Scientist: Which surface of the target, a MaoC-like domain-containing protein, does this 78-residue minibinder cover?

The target sequence is: MSLHTIRSFEDAKALEGQEIGLSDWSVVDQKCIDQFAEATGDFQWIHVDTARAAKELPEGKTIAHGYLTLSLIPALTQQFVSFENLARAINFGCNKVRFYTMVPVGSRVRARATIVQARQRAGALHLSSEVRVEVEGERKPACVAETLGMYFFDSPEGEQTTPES

The starting binder is: MKTIKEKAKELLQKILDQIKELVKDEDFKKEYGDITPDQAFNEVGSAFLLKFILPAKNAELGQALKNEYNKHYDEINQ

Here is the predicted structure of the unmutated complex.
């Protein structure tokens, strides 16, 4: 488990094809699930109705939204990769996202990431990564996503609006 | 009279039977190619698990089905 520091396109390119990290375990509790439901308007009973879950769901537990498990990725991956000399980053999208195992309330999750492709385009790093959100004790991850980011590194002067004169 | 475990095994068999038919489906083949039922179970089996848990309305049966699902997963991926 190592922290990778990316300061340039070349740093990212050197990691292409490699598993770059594994986060610590993080608990997905009912407060987190309820807050996500509130933010998104997704109040399906399987996520928020603890009394009904006690009667109808495995272990008597609510389950997290699939999209919550996807949405946790940035907080988890920042634990093992950092970008220095960064002017800005853009969460450009995802290519393929699959949800596999249910995440019962109280479960611990972690992210495992591999850099799939690093390309330099128009002065930016275009990075695609496969992120697996693992669930403690489960055979399959909760979520596998190919995330897409664009990273713009600072110029040596630190100001891009300075005239060339 | 069937036990919970026996009911769960029957539900798992229904999942497996549906996956056997799924691999023959032309739209499925377009997305996943010509894969075996075991490969298809690894790819889409979890969606079937929830599909059968919710109508059962029974936490004990739902857990038993999840246990049988995991046992099968281990058998085909050993």
């Amino acid at each position: 488990m190592s922290l990778h520091t990316i300061r340039s396109f070349e740093d990212a390119k050197a990691l292409e094809g490699q598993e770059i990290g594994l986060s610590d375990w993080s608990v997905v509790d009912q407060k987190c699930i309820d807050q996500f439901a509130e933010a998104t308007g997704d109040f399906q009973w399987i996520h928020v109705d603890t009394a009904r879950a006690a009667k109808e769901l495995p272990e008597g537990k609510t389950i997290a939204h699939g999209y919550l498990t996807l949405s946790l990725i940035p907080a988890l991956t920042q634990q093992f990769v950092s970008f220095e000399n960064l002017a800005r980053a853009i969460n450009f999208g995802c290519n393929k996202v699959r949800f596999y195992t249910m995440v019962p309330v109280g479960s611990r999750v972690r992210a495992r990431a591999t850099i799939v492709q690093a390309r330099q385009r128009a002065g930016a790093l275009h990075l695609s990564s496969e992120v697996r959100v693992e669930v403690e004790g489960e055979r399959k991850p909760a979520c596998v996503a190919e995330t897409l980011g664009m990273y713009f590194f600072d110029s040596p002067e630190g100001e891009q609006t300075t005239p060339e004169s | 009279m069937k036990t919970i475990k026996e009911k769960a095994k029957e539900l798992l068999q229904k999942i497996l039977d549906q996956i056997k038919e799924l691999v023959k489906d032309e739209d499925f083949k377009k997305e996943y190619g010509d894969i075996t039922p075991d490969q298809a179970f690894n790819e889409v089996g979890s969606a079937f698990l929830l599909k059968f848990i919710l109508p059962a309305k029974n936490a004990e049966l739902g857990q038993a089905l999840k246990n049988e699902y995991n046992k099968h997963y281990d058998e085909i991926n050993q």

Colleague: Mostly loops, with some helix and strand. Binder helix 3 lies against target W45, P58, Y100 and M102, a largely nonpolar patch. The following loop and helix 4 run from target K55 and E56 to the charged stretch E138, R139 and K140, while helix 2 reaches target R98. All structures and effects here are computed, not measured in experiments.

Scientist: Does the Y32I, K57Y mutant bind more tightly than the starting design?

Colleague: No, far less tightly, by prediction. Binder Y32 in helix 2 only grazes target R98, and the binder's loop residue K57 rests against target E56. The mutant cannot be placed reliably, so its contacts are unknown. Losing a positive charge beside a glutamate may contribute.

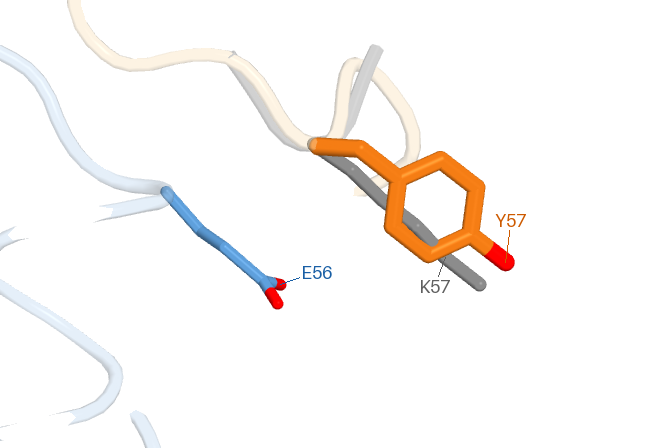
K57Y beside target E56, with the old side chain gray, the new one orange and target residues blue. Here and below, any dashes link polar atoms that lie close in one sampled model; the description keeps to bonds found in a majority of the models.

Scientist: Any binding penalty from N58D with N70D?

Colleague: None predicted, and no bonus either. Binder loop position 58 skims target K55 and E56 either way. In helix 4, D70 keeps the asparagine's packing against target R139 and adds a salt bridge to it, but sits near the negative target E138. Attraction and repulsion may offset each other. The starting design remains the running best.

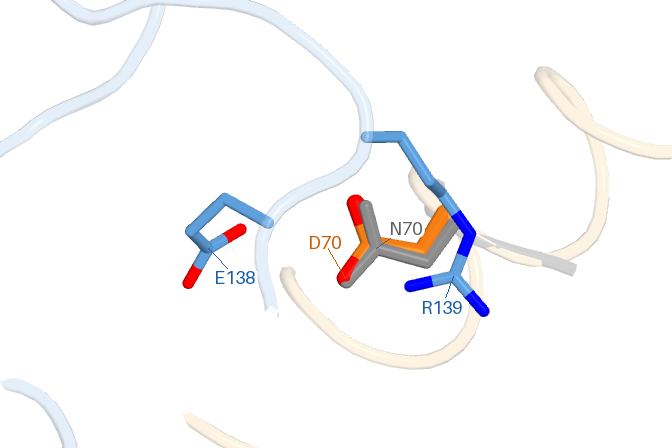
N70D with target E138 and R139.

Scientist: What would you expect N42D and A59P to do to binding strength?

Colleague: Probably weaken it. Binder N42 in helix 3 has a backbone hydrogen bond with target K140. A59, early in helix 4, bonds backbone to backbone with target K55 and touches E56. Proline has no amide hydrogen to donate, which could matter, though the mutant's position is too uncertain to tell.

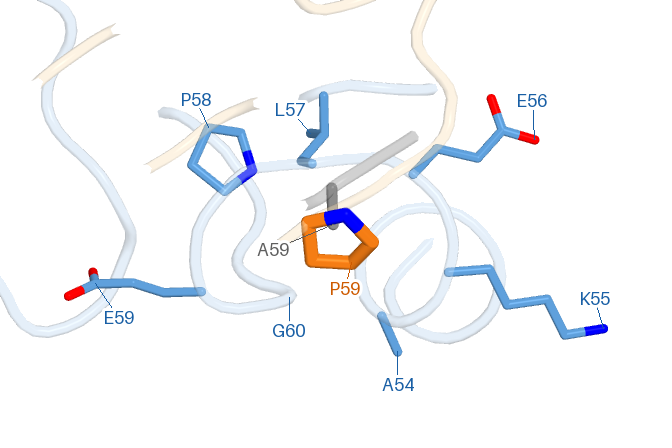
A59P with target residues A54 through G60.

Scientist: Would N42S with K66Q make the binder better?

Colleague: Probably not; it looks far worse. Binder K66 in helix 4 forms a salt bridge with target E138, which neutral glutamine cannot do, and serine shortens the residue beside target K140. No dependable arrangement emerges to show which matters more.

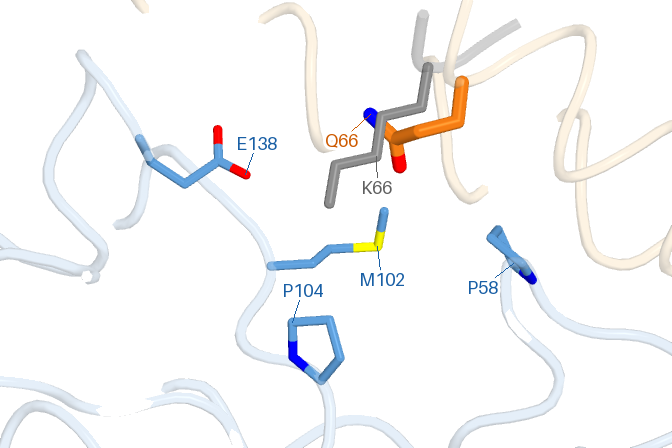
K66Q with target P58, M102, P104 and E138.

Scientist: Do L50W and Q63W improve binding?

Colleague: No, predicted binding is much worse. Binder L50 in helix 3 sits against target M102, while Q63 in helix 4 lies on target P58 and hydrogen-bonds to the E59 backbone. Two tryptophans may be too bulky here, but there is no trustworthy complex to confirm it.

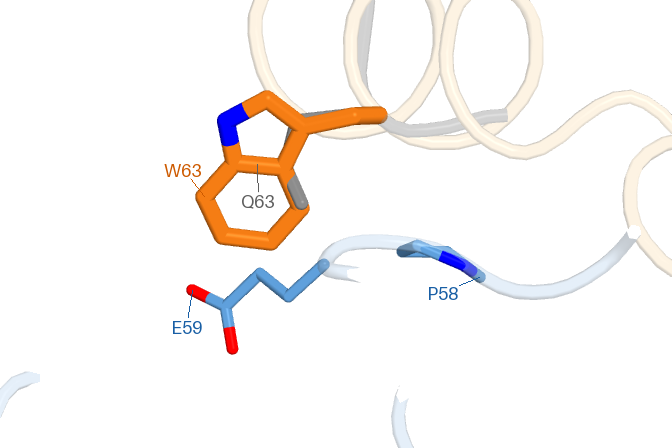
Q63W laid onto the earlier design's pose, with target P58 and E59.

Scientist: Consider K5E with L50M. Does that raise, lower or preserve binding?

Colleague: It lowers predicted binding sharply. Binder K5 in helix 1 has no lasting target contact, and methionine keeps position 50, the neighbour of target M102, hydrophobic. Yet the mutant finds no clear placement. The contacts don't explain so large a drop.

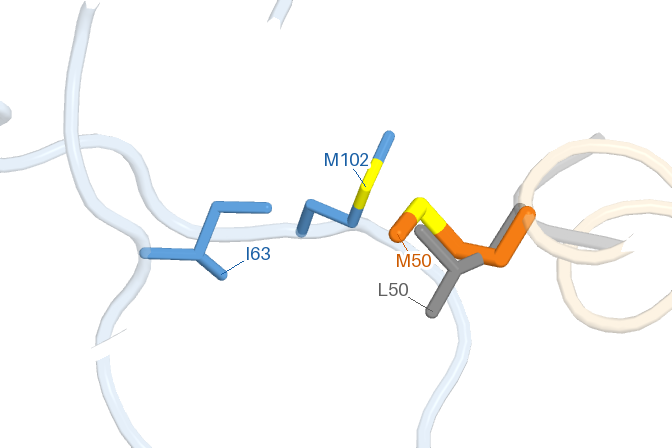
L50M with target I63 and M102.

Scientist: Does the A59M, N70W mutant bind more tightly than the running best?

Colleague: No, it is modelled as binding far less tightly. Binder A59 lies close to target K55 and E56, and N70 against target R139. Both replacements are much larger, so crowding is plausible, although the new contacts are unresolved.

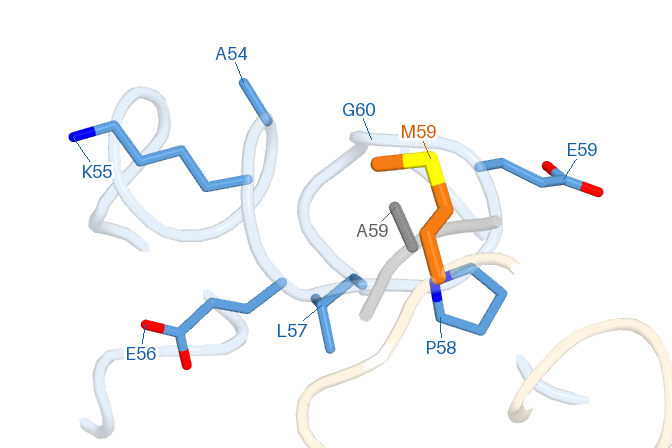
A59M with target residues A54 through G60.

Scientist: Any penalty from K57Y together with N70W?

Colleague: Yes, a large predicted penalty. Polar side chains that met target E56 and R139 become aromatic rings, and the binder has no convincing position. These charged patches may suit rings poorly, but neither mutation is seen alone.

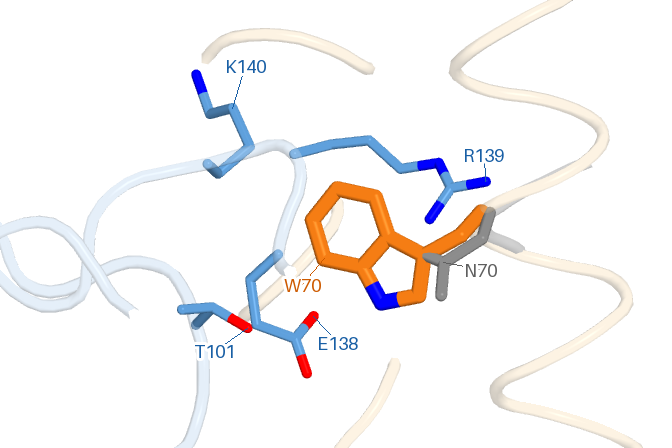
N70W laid onto the earlier design's pose, with target T101, E138, R139 and K140.

Scientist: What should A59Q and D74R do to binding, if anything?

Colleague: Probably weaken it greatly. Binder D74 in helix 4 forms a salt bridge with target R139, so arginine would put like charges together. Glutamine also adds bulk beside target K55 and E56. Both are inferences, since the mutant's placement is uncertain.

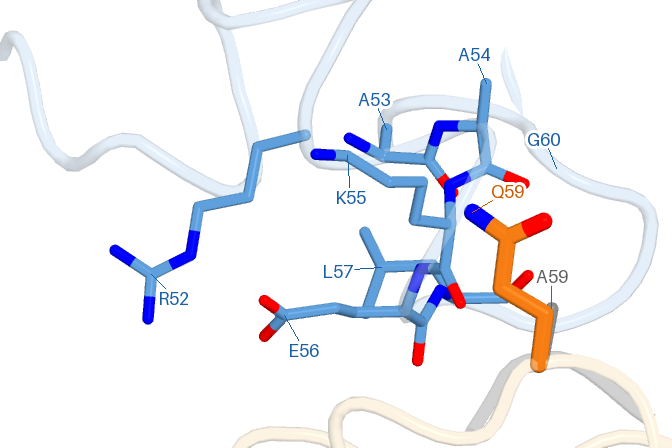
A59Q laid onto the earlier design's pose, with target R52 through L57 and G60.

Scientist: Would Y32I with N58G make a better binder?

Colleague: Probably not; it looks much worse, with no reliable complex. Binder Y32 just brushes target R98, as N58 does target K55 and E56, so contacts explain little. Glycine might loosen the loop, or the tyrosine might support the binder's fold.

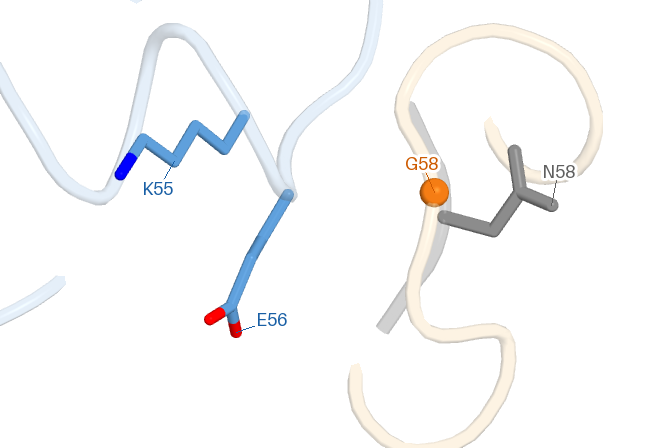
N58G with target K55 and E56.

Scientist: Does S46K plus D74F help it bind?

Colleague: No, computed binding falls steeply. Binder S46 in helix 3 nestles against target Y100 and hydrogen-bonds to its backbone, where a long lysine may not fit. Phenylalanine cannot keep the salt bridge to target R139. Where this mutant would sit is unclear, and the starting design is still the running best.

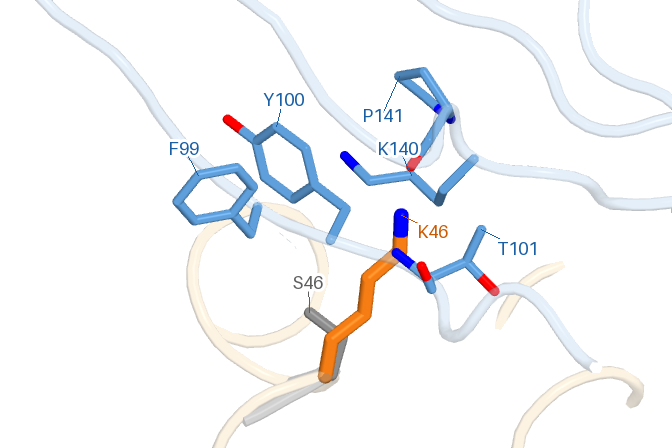
S46K laid onto the earlier design's pose, with target F99, Y100, T101, K140 and P141.

Scientist: Consider P55E with N70D. Is binding raised, lowered or preserved?

Colleague: Raised greatly in the prediction, so both mutations enter the running best. Binder D70 again adds a salt bridge to its packing on target R139, despite nearby target E138. Position 55 in helix 3 has no steady target contact before or after, but binder I53 and K66 now both reach target M102.

Scientist: Why does that differ from N58D with N70D?

Colleague: Replacing proline may let the end of helix 3 settle better against the target. Alternatively, N58D may have masked a benefit of D70. The gain belongs to the pair.

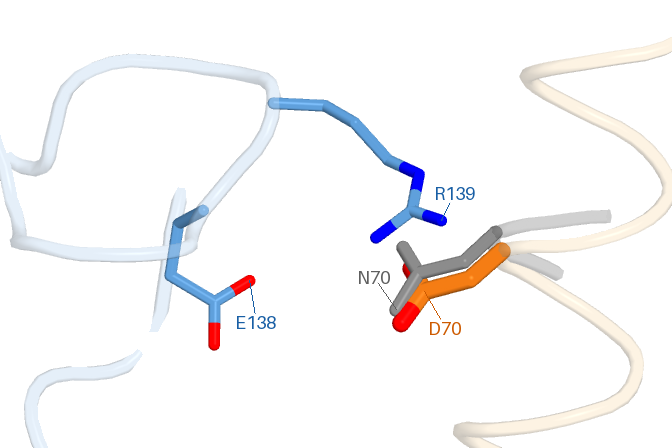
N70D beside target E138 and R139.

Scientist: Does the D70E, N77F mutant bind more tightly than this new running best?

Colleague: No, less tightly, as modelled. Binder E70 loses the salt bridge and packing with target R139 while staying near target E138, so the extra methylene seems to misplace the charge. Position 77 in helix 4 goes from no steady contact to grazing target R139. Binder N42 gains a hydrogen bond to target K140, and binder K66 leaves target M102.

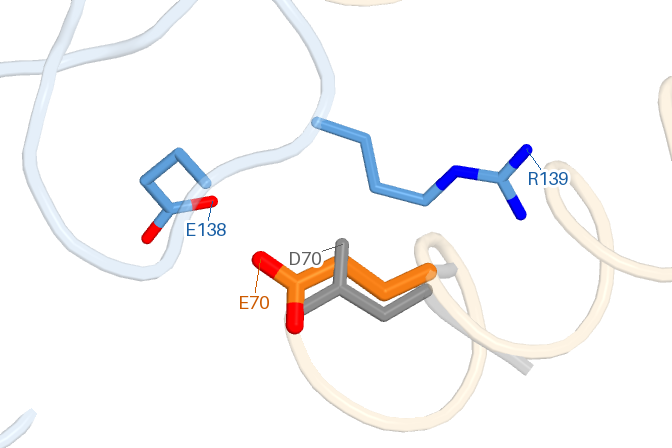
D70E with target E138 and R139.

Scientist: Any binding penalty from L50M with A59P?

Colleague: Yes, a penalty is predicted. Binder M50 keeps target M102 and also reaches I63. P59 still lies against target K55 and E56 but loses the backbone hydrogen bond to K55, a plausible cost of proline. Binder N58 picks up a backbone bond with target E56, and binder K66 loses touch with target M102.

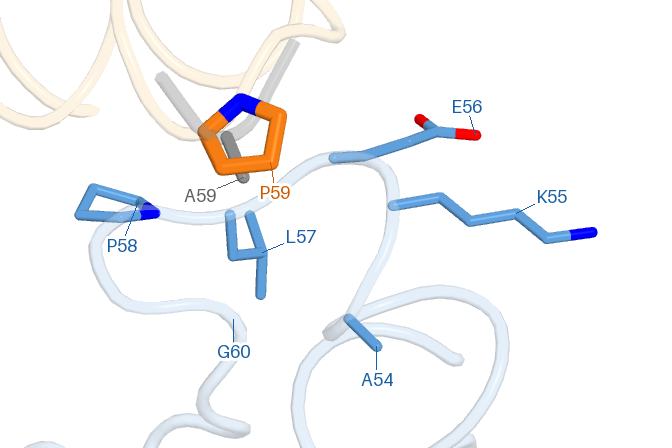
A59P with target A54 through P58 and G60.

Scientist: What would you expect from D34N and S46G?

Colleague: Probably stronger binding, and both are carried into the running best. Binder loop position 34 has no steady target contact in either form. G46 gives up serine's hydrogen bond and packing with target Y100, leaving a faint touch, so the contacts don't explain the gain. Binder K66 parts from target M102 here too, which suggests that contact is dispensable.

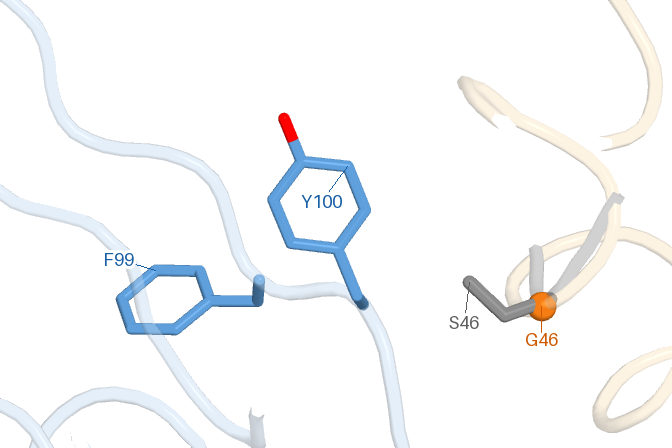
S46G with target F99 and Y100.

Scientist: Would K57N and N58H improve the binder?

Colleague: Probably not; it looks worse. In the binder's loop, N57 still rests on target E56, and H58 still only skims target K55 and E56. Those unchanged contacts offer no explanation, though lysine's positive charge near the glutamate may be missed.

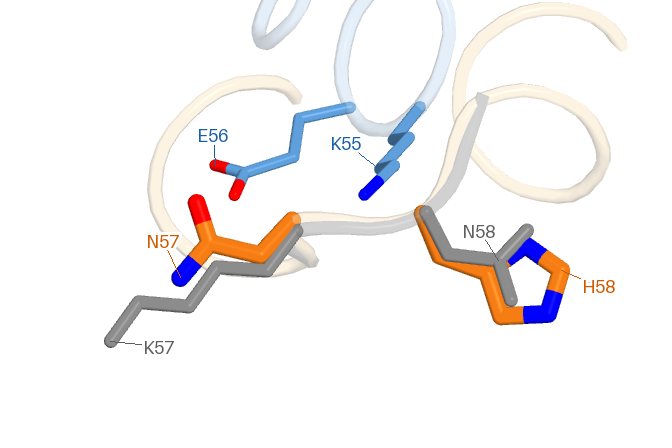
K57N and N58H with target K55 and E56.

Scientist: Does D70E with D74N make it bind better?

Colleague: No, it is expected to bind worse. Both salt bridges to target R139 disappear: binder E70 is left with only its proximity to target E138, and N74 makes a hydrogen bond instead. Binder N77 adds a backbone hydrogen bond with target R139, apparently too little to replace the charge pairs.

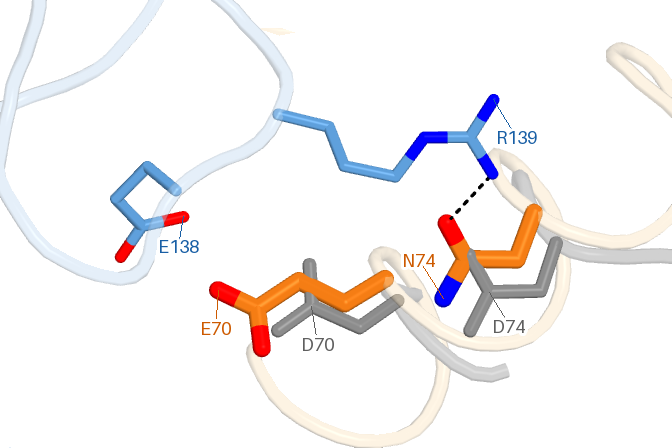
D70E and D74N with target E138 and R139.

Scientist: Consider E31W with D70Y. Does it raise, lower or preserve binding?

Colleague: It lowers computed binding a great deal. Binder E31 in helix 2 forms a salt bridge with target R98, whereas W31 holds no steady contact. The hydrogen bond that binder Y32 makes to that arginine in the running best also goes. Y70 lies against target R139 but cannot pair with its charge. Losing acidic partners for two arginines at once is the likely cause.

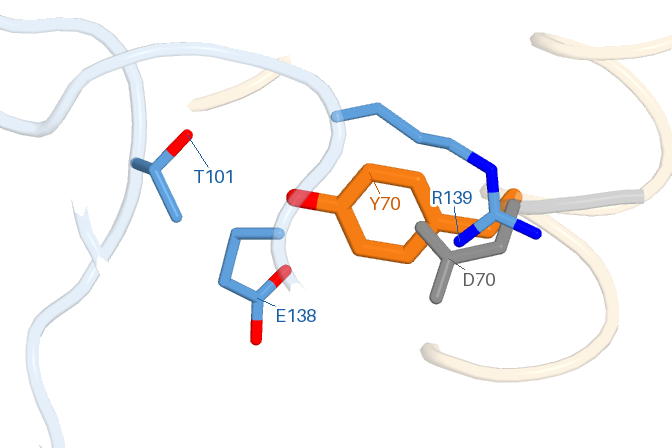
D70Y with target T101, E138 and R139.

Scientist: Which design is best overall?

Colleague: The one carrying D34N, S46G, P55E and N70D. It is predicted to bind far better than the start, with a confidently modelled interface.

Its sequence is: MKTIKEKAKELLQKILDQIKELVKDEDFKKEYGNITPDQAFNEVGGAFLLKFILEAKNAELGQALKNEYDKHYDEINQ

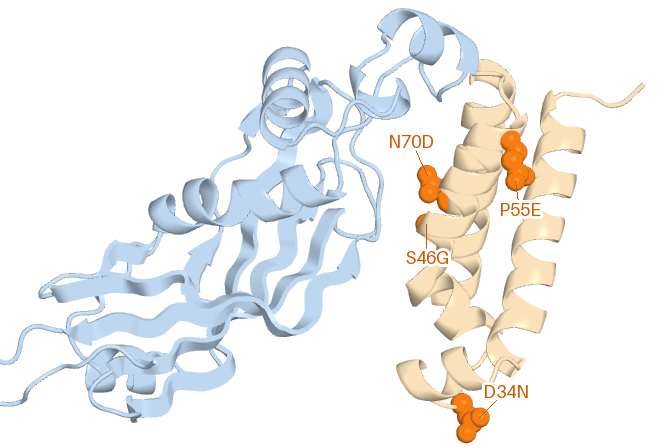
The whole final complex, with the target pale blue, the binder pale orange and side chains that differ from the start as orange spheres.

Scientist: So what does this target want from a binder?

Colleague: The predictions favor charge pairs around a hydrophobic centre. Binder L49, I53 and L54 cover target M102, P58 and W45, with binder Q63 also on P58. Binder E31 and Y32 hold target R98, binder K66 pairs with target E138, and binder D70 and D74 pair with target R139. At position 70, aspartate appears to fit better than glutamate. Binder Y73 lies along target R139 and K140, while binder N42 and E43 hydrogen-bond to target K140 and Y100, respectively.

Beside target K55 and E56, they favor keeping binder K57 and a small residue at 59 that can donate a backbone hydrogen bond. They also favor glutamate at 55, asparagine at 34 and glycine at 46, despite little direct contact. They argue against removing the salt bridges, putting proline or a long side chain at 59, and placing aromatic rings at 31, 50, 57, 63, 70 or 74. Because the mutations all come in pairs, each preference at a single position remains an inference.